Scientist: The surface this minibinder covers, on a YlxR family protein from Eggerthellaceae, is rich in arginine, lysine and exposed backbone.

The target sequence is MDQTTPAKKKQRTCVACGATDTKRALLRIVRSPLGVVSFDPSGRAPGRGAYVCSAECFAAARKAGKLDRALRTKLGEQDLERIAGEMSRDTSRCVGRE

The starting binder, 91 residues long, is PISPKEEYRFWQLILRAAQSNSPEVRRQAVKLFELFEREMSDKDLKEFLQDQVNAYEDNERLARIANAMYDALEANPGKGAELFEEYLKQQ

This is the structural model for those sequences.
Amino acid sequence: MDQTTPAKKKQRTCVACGATDTKRALLRIVRSPLGVVSFDPSGRAPGRGAYVCSAECFAAARKAGKLDRALRTKLGEQDLERIAGEMSRDTSRCVGRE
Amino acid sequence: PISPKEEYRFWQLILRAAQSNSPEVRRQAVKLFELFEREMSDKDLKEFLQDQVNAYEDNERLARIANAMYDALEANPGKGAELFEEYLKQQ
């Protein structure tokens, strides 16, 4: 009888380009339990997630319908604009660089 | 079909039931897993579970439950709940 092993982290893959998180950091987009789609910088926010390499991959995945499918929801233009803004603040900003 | 809102609520119920010391309550987790299998494609359910395993990086117990469900679907597509029930009996 095999011993219980710790759960192994599953490899993350960008829904736009297929790049894996072994080669680059991926950004998690999450649909919350209340149905709100947002950028999740922690990677632990509750909900259904999908991953992208960058804001460019986010836009490409949305345009191809891949984000909607992965999150089981429809993203409107307001969602795209808001989430792109959230990603810009987190990935391109310096909040006092502690 | 399970709505996106209900999807996560049922997921939370699975996690709570699977962690119970009561075999009867753990069987509820199996029934809810069967519901997921009826309402989602195998591919969609695996993707959801894969994300949950990764999201529970700081909670090994929850990650193990999610991974057991994922592995059960890998081994027995469309009927993963049967293998998950065996997993829970070993807990």

Colleague: Every structure and outcome here is a computed prediction, untested by experiment. Each trial edits the running best binder, initially the starting design.

Scientist: The first trial pairs P4Q with V53Q. P4 makes a backbone hydrogen bond to target R31, and V53 rests against target K10. Does the pair weaken or strengthen binding?

Colleague: It greatly weakens predicted binding, leaving no reliable pose. Lost loop rigidity or lost packing could be responsible.

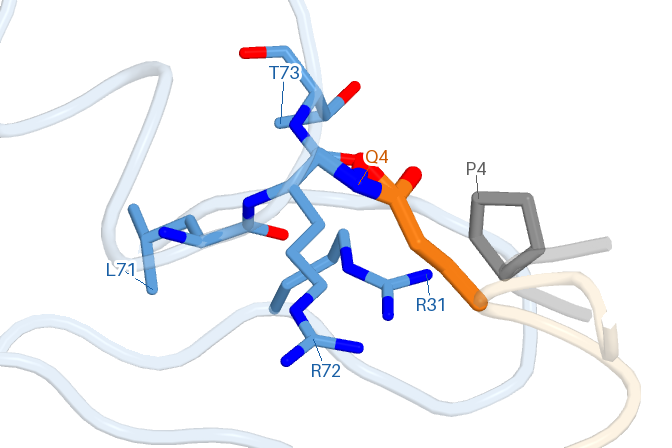
P4Q near target R31 and R72, with the old side chain gray, the new one orange and target residues blue. Each close-up shows one of several predicted models, with close polar atoms joined by dashes; some don't hold up in repeat predictions, and the text doesn't count them.

Scientist: D71, in helix 4, forms a salt bridge with target K10. Does D71S help, hurt or do neither?

Colleague: It hurts in the prediction. Serine finds no lasting contact, probably being too short and uncharged. Binder E7 also loses target R72, and binder R64 loses target T4.

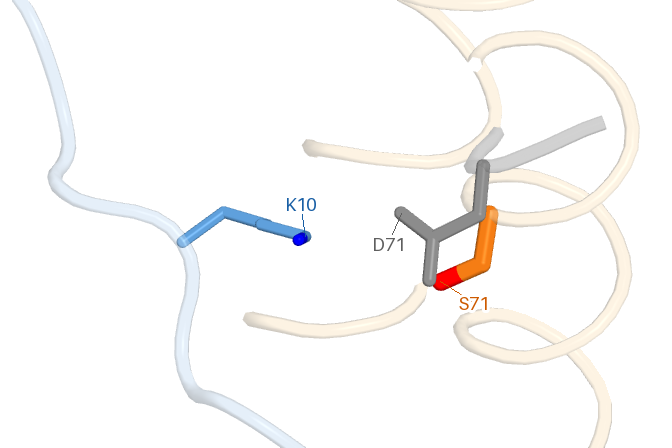
D71S beside target K10.

Scientist: E7, in helix 1, bridges to target R31, R48 and R72. How does E7Q alter recognition?

Colleague: Predicted recognition worsens sharply, with no dependable placement. Glutamine is about the same size, which suggests the arginines need the negative charge.

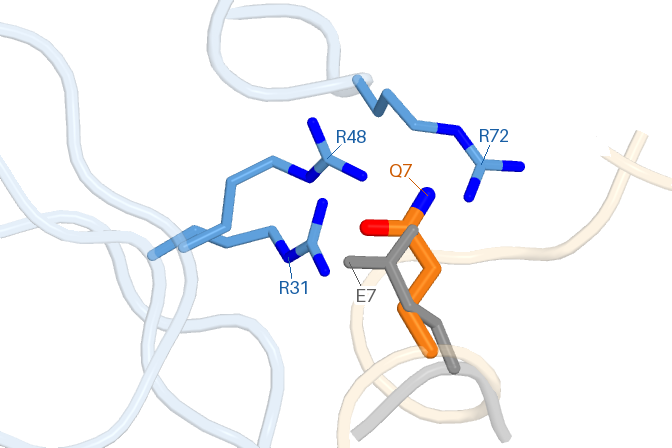
E7Q laid onto the earlier pose, with target R31, R48 and R72.

Scientist: E7L changes that same glutamate, while Y70F changes a ring lying against target K10. Is binding weaker or stronger?

Colleague: Much weaker, as modelled, and the pose is uncertain. Losing E7's charge could suffice, so this says little about Y70F.

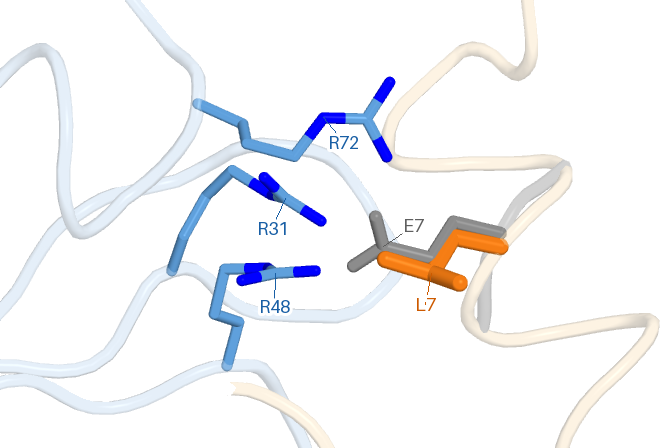
E7L overlaid on the earlier pose, with target R31, R48 and R72.

Scientist: N54, in helix 3, hydrogen bonds to target K10's backbone and touches target K10 and R12. How do you rate N54K?

Colleague: It is predicted to hurt badly, and no clear pose emerges. Lysine probably sacrifices the hydrogen bond while bringing positive charge to a positive patch.

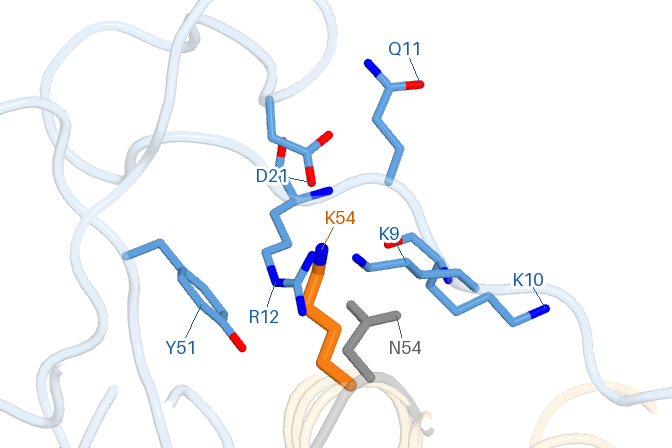
N54K on the earlier pose, near target K10, Q11 and R12.

Scientist: Loop residue K5 grazes target P33, and D71 pairs with target K10. What do K5I and D71Q together do to recognition?

Colleague: Computed recognition is far worse, without a trustworthy pose. Removing the D71 charge may contribute, but neither edit is isolated.

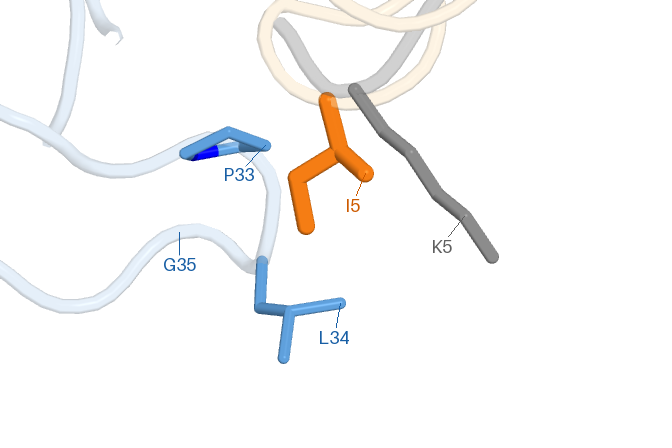
K5I near target P33, L34 and G35.

Scientist: Next come P4L and D51E. P4 bonds to target R31. D51, in helix 3, bridges to target R28 and hydrogen bonds to target Y51 and the G49 backbone. Do they weaken or strengthen binding?

Colleague: They weaken predicted binding greatly, and the placement is unresolved. Glutamate may be too long for that polar network, though P4L could also matter.

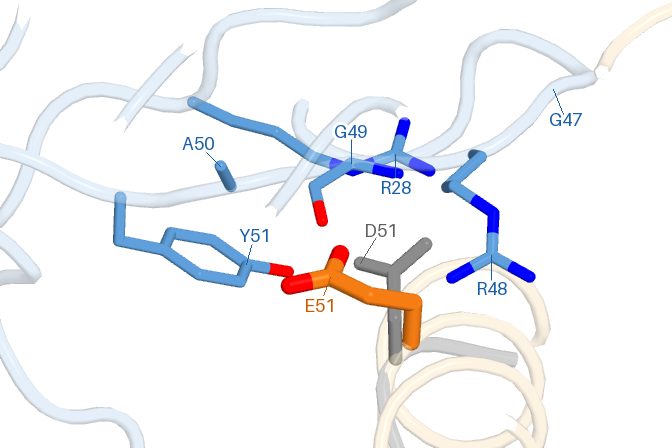
D51E on the earlier pose, with target R28, G49 and Y51.

Scientist: Rate P4R with A63P. P4 has its bond to target R31, while A63, in helix 4, only brushes target A7.

Colleague: They hurt severely in the prediction, giving no credible pose. Arginine may repel the target's arginines, and proline may disrupt the helix.

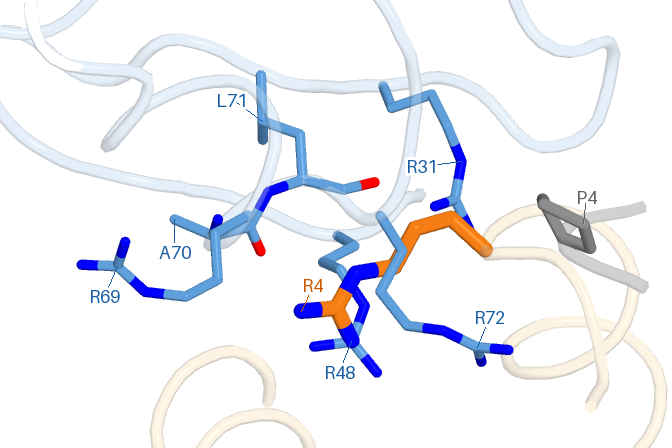
P4R on the earlier pose, near target R31, R48 and R72.

Scientist: D51A removes the carboxylate facing target R28, G49 and Y51. How does recognition change?

Colleague: Modelled recognition becomes far worse, with no settled pose. Alanine cannot supply those polar bonds, which likely anchor helix 3.

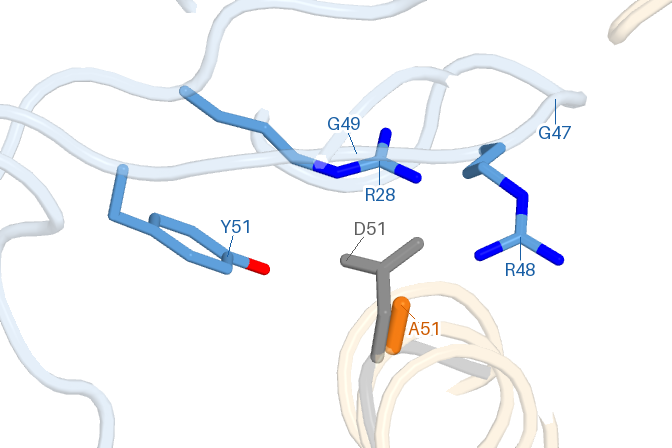
D51A on the earlier pose, with target R28, G49 and Y51.

Scientist: Y8, in helix 1, lies against target P33, P46 and G47. Does Y8R weaken or strengthen binding?

Colleague: Binding is expected to be much weaker, and the pose is unreliable. Proline and glycine offer a surface that probably suits an aromatic ring better than a flexible, charged chain.

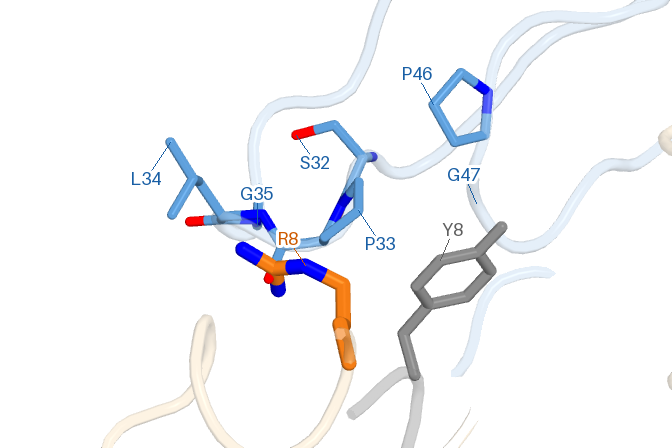
Y8R on the earlier pose, with target P33, P46 and G47.

Scientist: D44, in helix 3, forms a salt bridge with target R72. Is D44Q helpful, harmful or neutral?

Colleague: Harmful in the prediction, though less so than E7Q. Its contacts cannot be assigned with confidence, but the missing charge is a plausible cause.

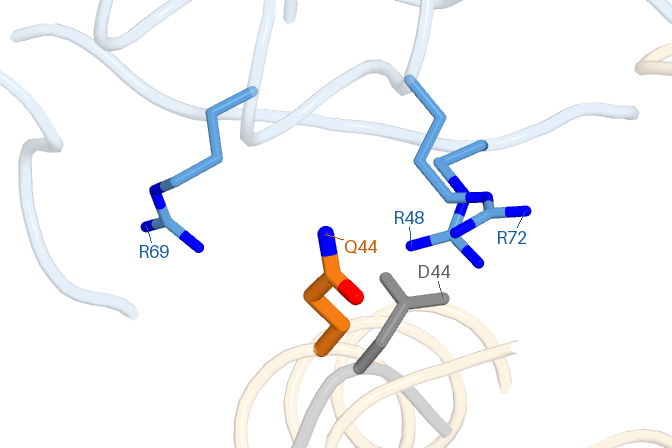
D44Q near target R48, R69 and R72.

Scientist: E7L and D51H replace the acids facing the target's arginine cluster and its R28 site. How is recognition affected?

Colleague: Predicted recognition deteriorates greatly, leaving the binder without a clear position. Losing both carboxylates is the likely reason.

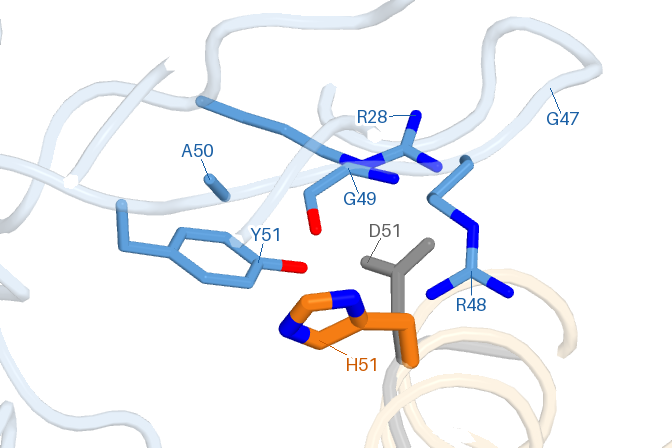
D51H on the earlier pose, with target R28, G49 and Y51.

Scientist: D44W puts a large ring in place of the acid paired with target R72. Weaker or stronger?

Colleague: Predicted binding is weaker. Tryptophan lies against target R48 and R72, while binder E7 loses its bridge to R48. The packing apparently fails to repay the lost charge pairing.

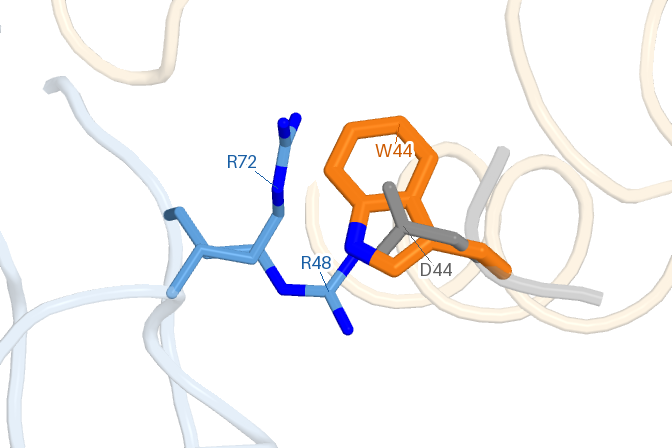
D44W with target R48 and R72.

Scientist: D42, in helix 3, has no persistent contact with the target. How do you rate D42P?

Colleague: It helps greatly in the prediction and becomes the running best. Proline makes no steady contact either. Binder Q50 loses its bond to target Q11's backbone, and binder R64 leaves target T4, so contacts don't explain the gain. Proline may stiffen the start of the helix.

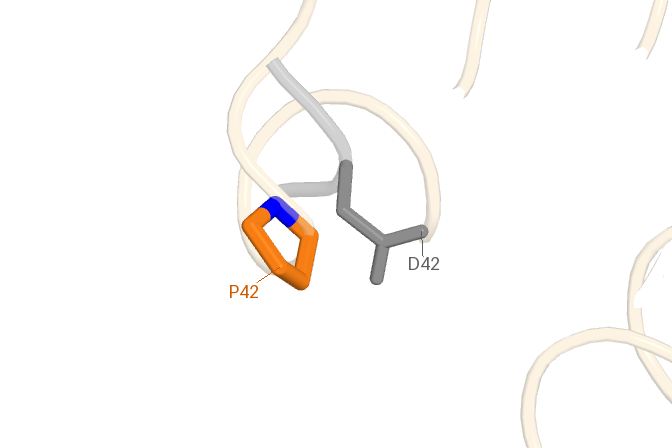
D42P, with no target residue close enough to draw.

Scientist: With D42P carried forward, D44 bridges to target R48, and E7 still engages target R31, R48 and R72. How do E7F and D44E alter recognition?

Colleague: Computed recognition worsens sharply, with no convincing pose. Phenylalanine presumably cannot replace E7's charge, and the effect of D44E remains unknown.

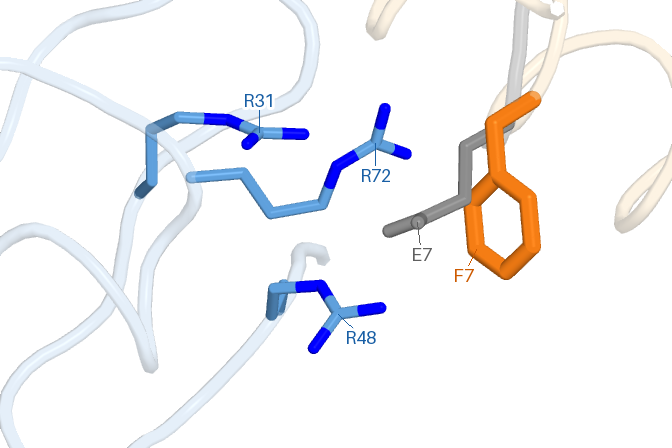
E7F on the earlier pose, with target R31, R48 and R72.

Scientist: In the running best, D51 keeps its bonds to target R28, G49 and Y51 and nestles against the latter two. Does D51M weaken or strengthen binding?

Colleague: It greatly weakens modelled binding, and the pose is in doubt. Nonpolar bulk seems no substitute for those bonds.

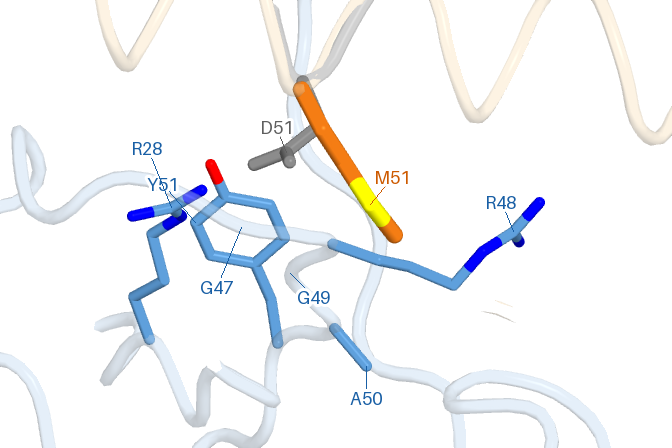
D51M on the earlier pose, with target R28, G49 and Y51.

Scientist: Rate D51N, which presents an amide of similar size to the same target residues.

Colleague: It is predicted to hurt badly, again without a reliable pose. Asparagine can still hydrogen bond, so the charge opposite target R28 appears important.

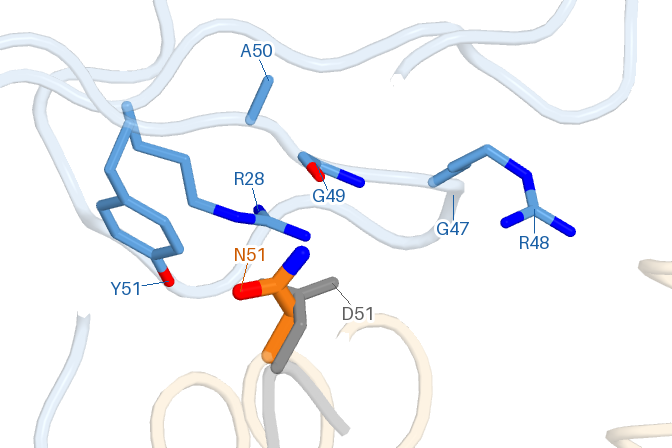
D51N near target R28, G49 and Y51.

Scientist: Loop residue D58 touches and bridges to target R44, while L73, in helix 4, has no stable target contact. How do D58G and L73F alter recognition?

Colleague: Predicted recognition improves, and both edits join the running best. Neither new residue holds the target, but the pose shifts. Binder Q50 leaves target K10 for K9 and the K8 backbone. Binder E57 trades its bridge to target K9 for a backbone hydrogen bond to target R44, and binder E60 loses its bond to target A7. Glycine may free the loop, or phenylalanine may alter internal packing; the trial cannot separate them.

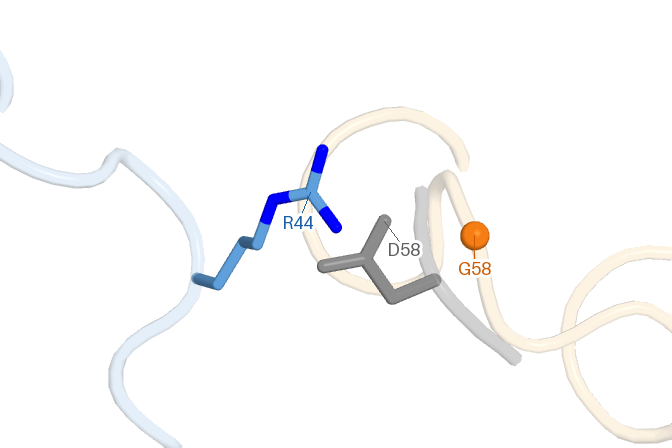
D58G beside target R44.

Scientist: Which design is best overall?

Colleague: The one carrying D42P, D58G and L73F, predicted to be far better than the start, with a confidently modelled interface.

Its sequence is PISPKEEYRFWQLILRAAQSNSPEVRRQAVKLFELFEREMSPKDLKEFLQDQVNAYEGNERLARIANAMYDAFEANPGKGAELFEEYLKQQ

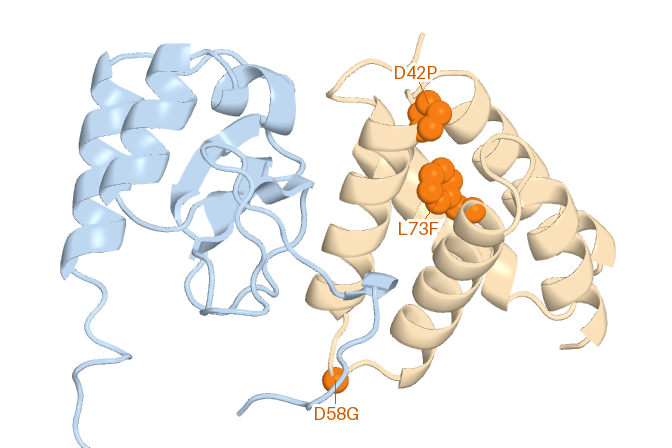
The final complex, with the target pale blue, the binder pale orange and side chains that differ from the start as orange spheres.

Scientist: What does this target want from a binder?

Colleague: The predictions favor precisely placed acids: glutamate at binder position 7 for target R31, R48 and R72, and aspartate at position 51 for target R28, G49 and Y51. Binder D44 adds a less critical salt bridge. They also favor binder Y8's ring against target P33, P46 and G47, and binder N54's small amide at target K10's backbone. In the final pose, binder N67, Y70 and D71 gather around target K9.

Avoid neutralising E7, D44, D51 or D71, or putting positive charge at binder positions 8 and 54. Not every salt bridge is needed, since D58's disappears in an improved design. The predictions favor keeping the anchors and adjusting the scaffold around them, because none of the retained side chains steadily touches the target.